Substitutions in a minibinder for cysteine-rich secretory protein 2

The target is cysteine-rich secretory protein 2 from Pancrustacea, possibly a single domain of it.

Target sequence: MDKSLYFLLIASLFMSSRTWRYDRKPRLFGDKVSMKAILPRHRRVQERIVELHNRMRSLVQPPPSNMLVMRWEKSAARAAQKWADSCRLLEHSSVDQRWHDQLGACGQNIFISTHRVPWLFALRTWYMEKENFLFGGDNATAAEHGHYLQMVWASSHKVGCGLAHCKHSPKKEYYSYVCNYCPIGNDPRYLSRPYRRGRPCSACPGHCRLKASACHQEDECQSNSCTGPDCVSRTCPDPDLKCSTGRLCTNACPTVDLWSNCKELHKTWASWLCHSRGLAGRQRREACKATCSCKGLIY

Starting binder sequence: MSKRREEKIEKLDELLSSLAKNPNSSVIDMRLEFKDYEELLRLIRYVISKLRKIIKKGRTVKIKIYVEDNVLLIWIKVS

Predicted structure:
């Protein structure tokens, strides 16, 4: 064995132990994790997946001014489950197989494990791609950060997940965890800015939902402003994390733009884009439906 | 003992071969129990050797290796 390889392995093991917090590695895996605890067809699993996404979206740094609340989406979940059941190792489904009738293309994150793990571990594995991610920098790529970027993409507000136990043979047995996100994130032009930086909810005045995170100590979960029915509970998602107000925007656009330049076209040609008569006018309006109809909403 | 080690390597080979054949960006997590330091190093060396073949095909590989108790945790991303 090469001494250089041996030294690198020892150094990697030592350095890696410092990056694995107890909440980053599963306390339970394999036989200690039941299928009932992880199958997304169960409502408790769906609620946990959504809760974990919203916790992570509320805790990004720098803070987000326009982060939408993520909600469960049954059609995205059916598509994700169908893809997981196909057991095509490490393949992403086609755009058609993850198309949402109202929200267009959906993004997809895939996690493979040889053992059952809690959804928290799969989600944190994707989320931890934020290591070495510099908000607003020039090194963000879909290949390096794409799972994290999709999870925290401000305008993606629907999620649906599936899980399959794939057993091709005794030598090829694994668990496939699949999540679809609608609308799709990770626009190549904005990879370094998956959300707008700023005071939480400052981009959605009047549409801010306080979602407290579970804490061991309630006084560590500060609500800076909470006046109304949206201030219903305080929870801390993780005992090692500072509590957050969980301030997320609720004013999602119910549709999507299909063209990448809808906003630019609208700046110059708003009437031509959104108010033209005839077949061509309808086609433009449908291709830029969010730009034409979602003023004051996040898209 | 040698049969158990061969079974772990065969399972690992099936997953890594599928990873090598897939052209898409992919993330996998592998969890391997080991009994001693010698088995740990053998498993790590095997994984690295298989990933080098993927790198030779011009693909980018990231690997994170962690050890907790008697479990080897290997996270792999191929781009």

Every structure here is computed, and every binding outcome is judged from those models rather than measured.

Problem: Do N22→M and I65→T together make the starting design, our first baseline, a better binder?

Solution: No, the prediction is a worse one. In the baseline, the binder's loop residue N22 rests against target L90 and hydrogen-bonds to its backbone, while I65, in the second strand, makes a backbone hydrogen bond to target S16. Methionine cannot replace the asparagine's bond, and threonine is less hydrophobic than isoleucine. The variant has no reliably modelled placement, so neither substitution can be singled out.

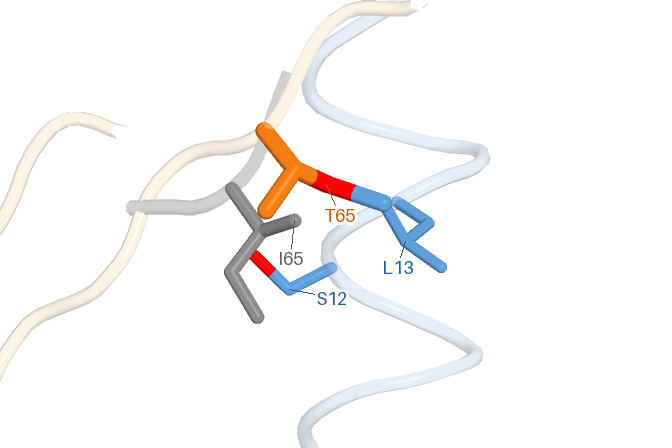
I65→T near target S12 and L13, with the old side chain in gray, the new one in orange and target residues in blue. Only one of the repeated predictions is pictured each time, with dashes for its possible hydrogen bonds; a bond that most other predictions lack is treated as absent in the text.

Problem: Which direction does predicted affinity move with I28→S and I44→V?

Solution: Downward. Binder I28, in the first strand, lies against target L90 and I112, and I44, in the second helix, meets target L9. Both substitutions shrink side chains that face hydrophobic partners, which plausibly costs packing, but the new complex is too uncertain to show it.

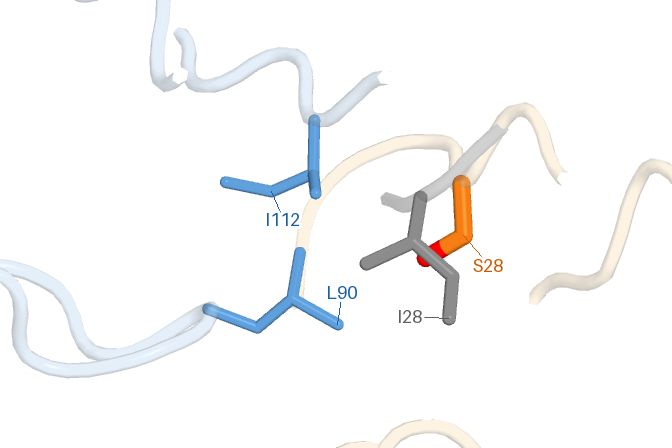
I28→S with target L90 and I112.

Problem: What's the binding verdict on L15→P?

Solution: Unfavorable, with weaker binding predicted. Binder L15, in the first helix, only grazes target L89 and T114. Proline lacks a backbone NH and tends to disrupt helices, so the damage may be to the binder's fold. No dependable arrangement emerges to confirm this.

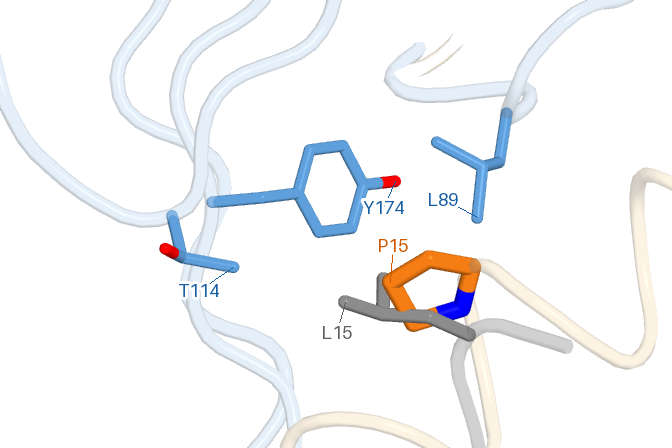
L15→P with target L89, T114 and Y174.

Problem: If we swap in E14→A, does the binder hold onto the target any differently?

Solution: Not really; the predicted hold is about the same. This first-helix glutamate leans on target K172, whereas alanine just brushes target L89, and the binder shifts position. The lysine contact appears dispensable.

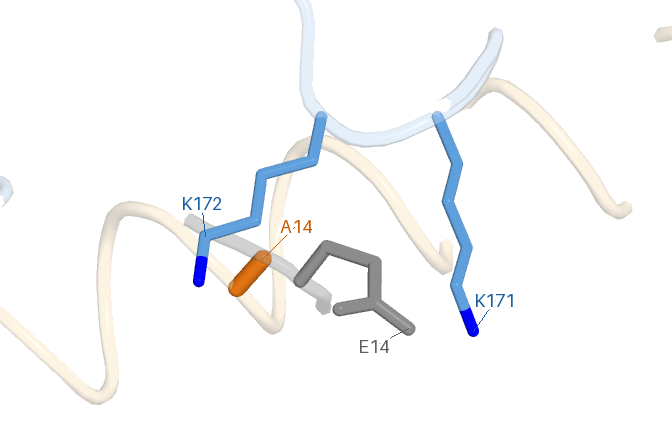
E14→A with target K171 and K172.

Problem: Does S26→A make this a better binder?

Solution: No, it is predicted to be much the same. Either side chain at this first-strand position touches target L90, suggesting that the hydroxyl matters little. The binder shifts: its K11 gains a salt bridge to target E173 and its V67 reaches target F14, while its D29 leaves target F121. The baseline remains the starting design.

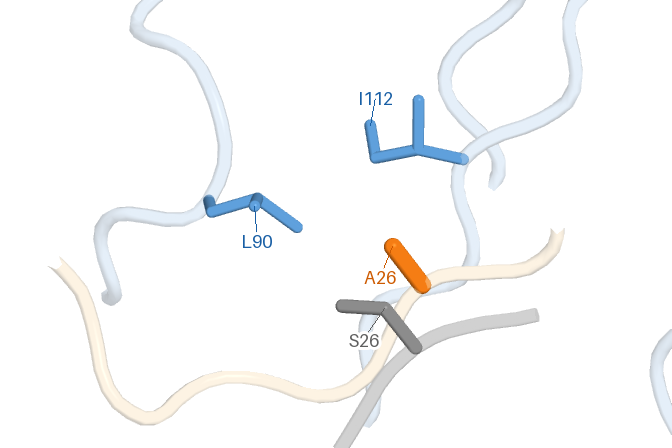
S26→A with target L90 and I112, the old binder superimposed on the new arrangement.

Problem: Which way does predicted affinity go with S18→Y and Y37→V?

Solution: Downward. Binder S18, in the first helix, sits against target L89, while Y37, in the second, has no consistent target partner. A tyrosine at 18 might crowd the interface, or removing the ring at 37 might unsettle the binder. The variant cannot be placed with confidence, leaving the cause open.

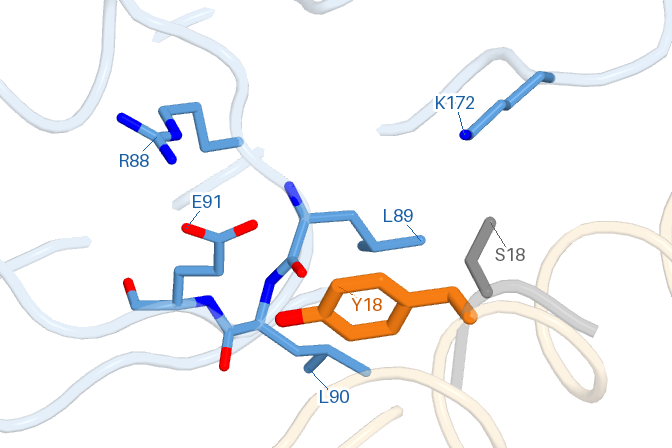
S18→Y with target R88, L89, L90, E91 and K172, the variant superimposed on the baseline arrangement.

Problem: What's the verdict on D29→L?

Solution: Strongly favorable, with much tighter binding predicted. Binder position 29 lies in the first strand, which pairs through backbone hydrogen bonds with target I112 and T114. Its side chain nestles against target F111, S113 and F121. Leucine keeps all this, giving up only aspartate's hydrogen bond to S113. The likely benefit is that a charge no longer sits beside aromatic rings, where it is costly to shed water. Binder V27 also gains backbone pairing with target I112, and binder S25 touches target A143 and hydrogen-bonds to its backbone. This variant becomes the baseline.

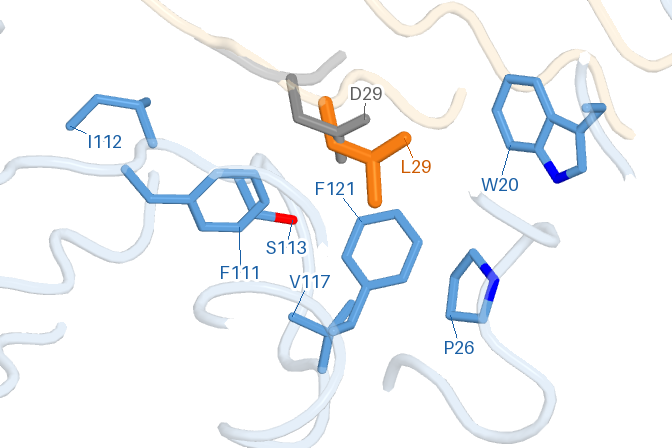
D29→L with target W20, P26, F111, I112, S113, V117 and F121.

Problem: With L15→F and Y37→H swapped in, does the binder hold on any differently?

Solution: Yes, it is predicted to hold on better. In the current baseline, binder L15 rests on target L89; phenylalanine also reaches target T114 and Y174. Binder Y37 only skims target Y6, and histidine makes no lasting contact. The ring at 15 filling more space is the more apparent explanation, though this round does not isolate it. Both substitutions join the baseline.

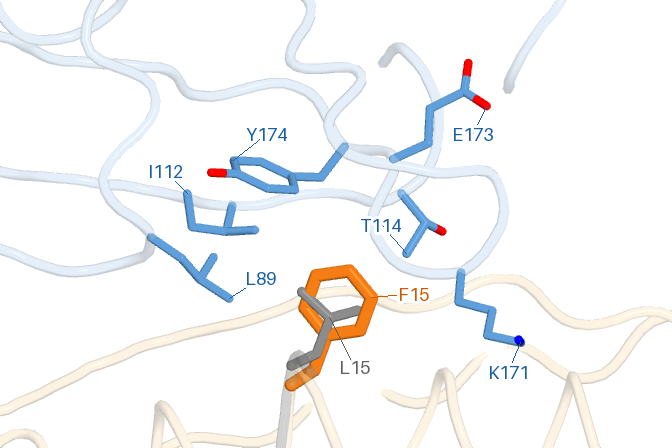
L15→F with target L89, I112, T114, K171, E173 and Y174.

Problem: Do L29→N and K64→Y make a better binder?

Solution: No, the prediction is about level, and the baseline stays. Asparagine keeps leucine's contacts and restores the hydrogen bond to target S113. In the second strand, tyrosine touches target W20 as binder K64 does, without putting a positive charge near target R24. The binder shifts, and its R31 loses target F29. Asparagine resembles an uncharged aspartate, so this supports charge as the original trouble at 29, although the paired substitutions could be offsetting each other.

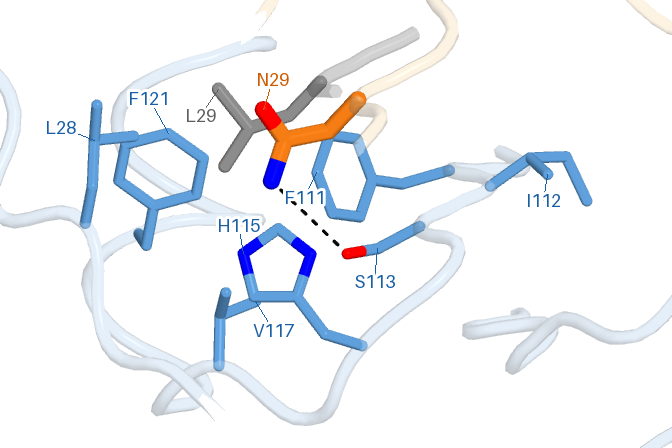
L29→N with target L28, F111, I112, S113, H115, V117 and F121.

Problem: Which direction does predicted affinity move with L29→F?

Solution: Sharply downward, so leucine stays. Phenylalanine retains the strand pairing and side-chain contacts, and adds target W20 and V117. Binder E14 and R45 pick up target K172 and M1, respectively, but binder V27 loses target T125. The ring may be too bulky to let the strand settle properly, despite touching more of the target.

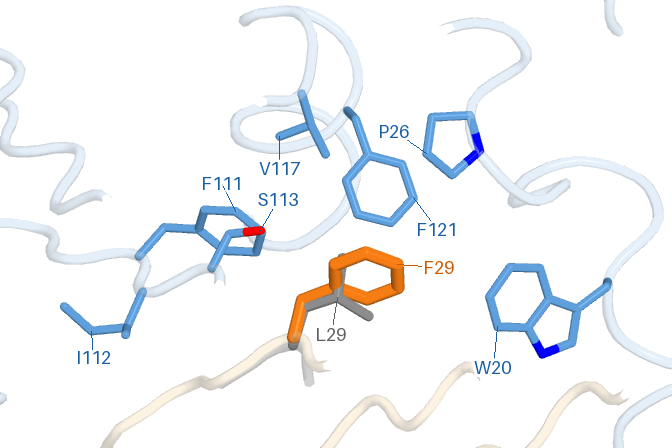
L29→F with target W20, P26, F111, I112, S113, V117 and F121.

Problem: What's the binding verdict on I63→L?

Solution: Favorable, with stronger binding predicted. Neither residue at this second-strand position consistently touches the target. Elsewhere, binder E14 gains contact with target K171, and binder K77 stops packing against target E129. These contacts do not explain the gain, which might come from within the binder's fold. L63 enters the baseline.

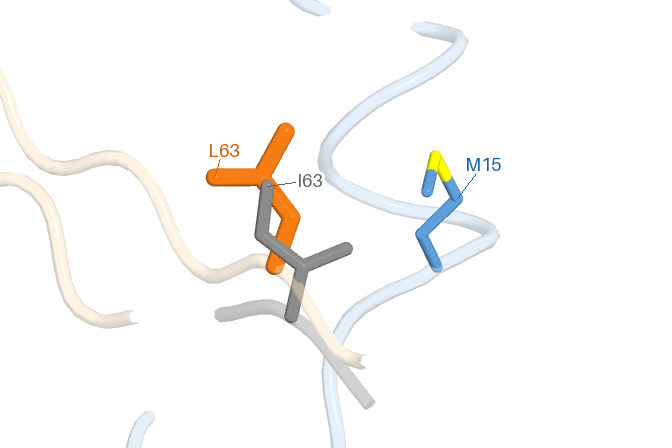
I63→L with target M15.

Problem: If we swap in S25→T and V27→I, does the hold change?

Solution: Yes, the modelled hold improves. In the loop before the first strand, binder S25 contacts target A143, whereas threonine rests against target H147. Isoleucine at 27 keeps valine's backbone pairing with target I112 and its packing against F111 and T125, and also reaches H147. Binder K77 packs against target E129 again, while binder N22 loses packing with target L90 and binder S79 leaves A143. Both new side chains suit extended backbones and add a carbon, plausibly fitting better around H147. Their shares cannot be separated, and both are carried forward.

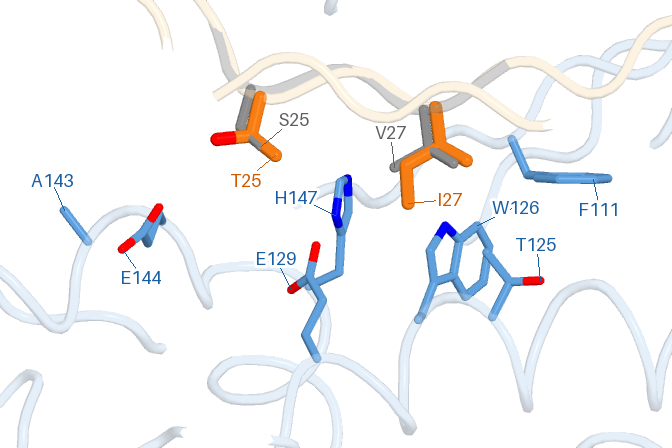
V27→I and S25→T with target F111, T125, W126, E129, A143, E144 and H147.

Problem: Do Y66→H and L73→Y make this a better binder?

Solution: No, a worse one is predicted, and the baseline stands. Binder Y66, in the second strand, lies against target K25; histidine keeps that and adds target W20. Binder L73, in the third strand, meets target K25 and P26; tyrosine trades P26 for target W20 and F29. Binder L29 also gains target F29, while binder E14 loses target K172. Leucine may fit this surface better, but the contacts give no clear cause.

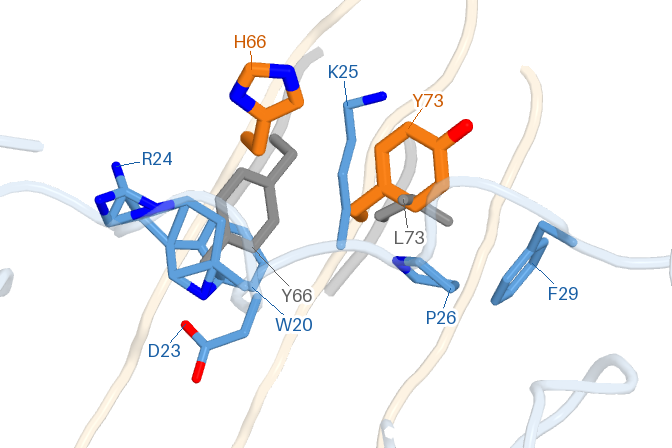
Y66→H and L73→Y with target W20, D23, R24, K25, P26 and F29.

Problem: Where does predicted affinity go with M30→I and R52→Q?

Solution: Essentially nowhere, so neither is kept. At first-strand position 30, both hydrophobic side chains rest against target T114. Binder R52, in the second helix, has only a glancing contact with target L5, and glutamine has no regular partner, so little seems to be at stake there.

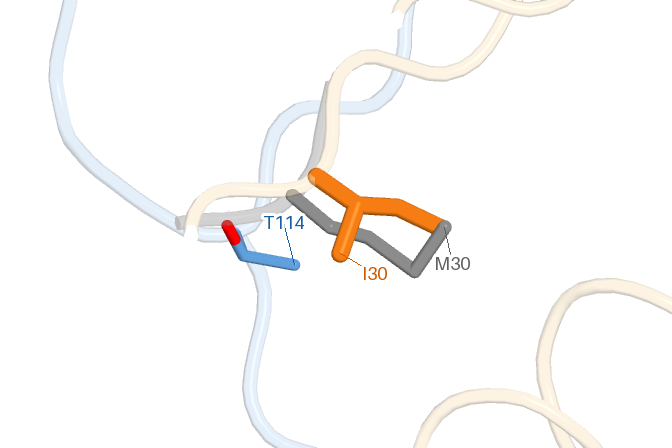
M30→I with target T114.

The best design carries L15→F, S25→T, V27→I, D29→L, Y37→H and I63→L. It is predicted to bind far better than the start, with a confidently modelled interface.

Final binder sequence: MSKRREEKIEKLDEFLSSLAKNPNTSIILMRLEFKDHEELLRLIRYVISKLRKIIKKGRTVKLKIYVEDNVLLIWIKVS

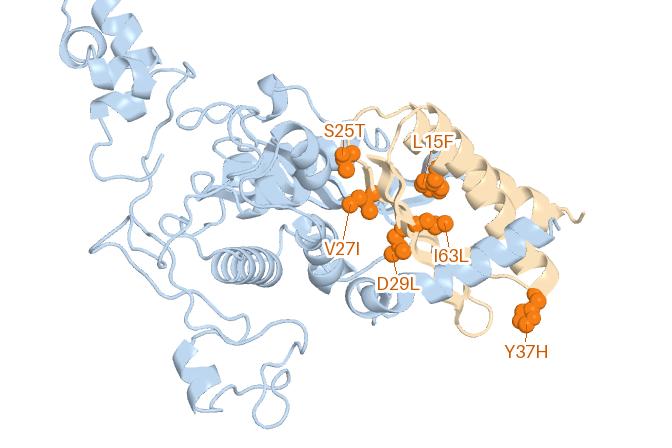
The final complex, with the target in pale blue, the binder in pale orange and side chains that differ from the start as orange spheres.

Against this target, the predictions favor a binder strand paired with target I112 and T114. Binder position 29 does best with an uncharged, medium-sized side chain facing target F111 and F121: leucine, or possibly asparagine. Isoleucine at 27 and threonine at 25, tested together, suit the area around target H147. Phenylalanine at 15, also tested in a pair, fits against target L89, T114 and Y174, while hydrophobic binder residues L19 and I28 cover target L90. Leucine is preferred at 63, away from the interface. Salt bridges from binder E10, K62, K64, E68 and K77 accompany this packing, though none is shown to be essential.

The predictions disfavor aspartate or phenylalanine at binder position 29 and proline at 15. They also suggest caution, from paired substitutions only, about shrinking binder I28 or I44, enlarging S18, or replacing N22, I65, Y66 or L73.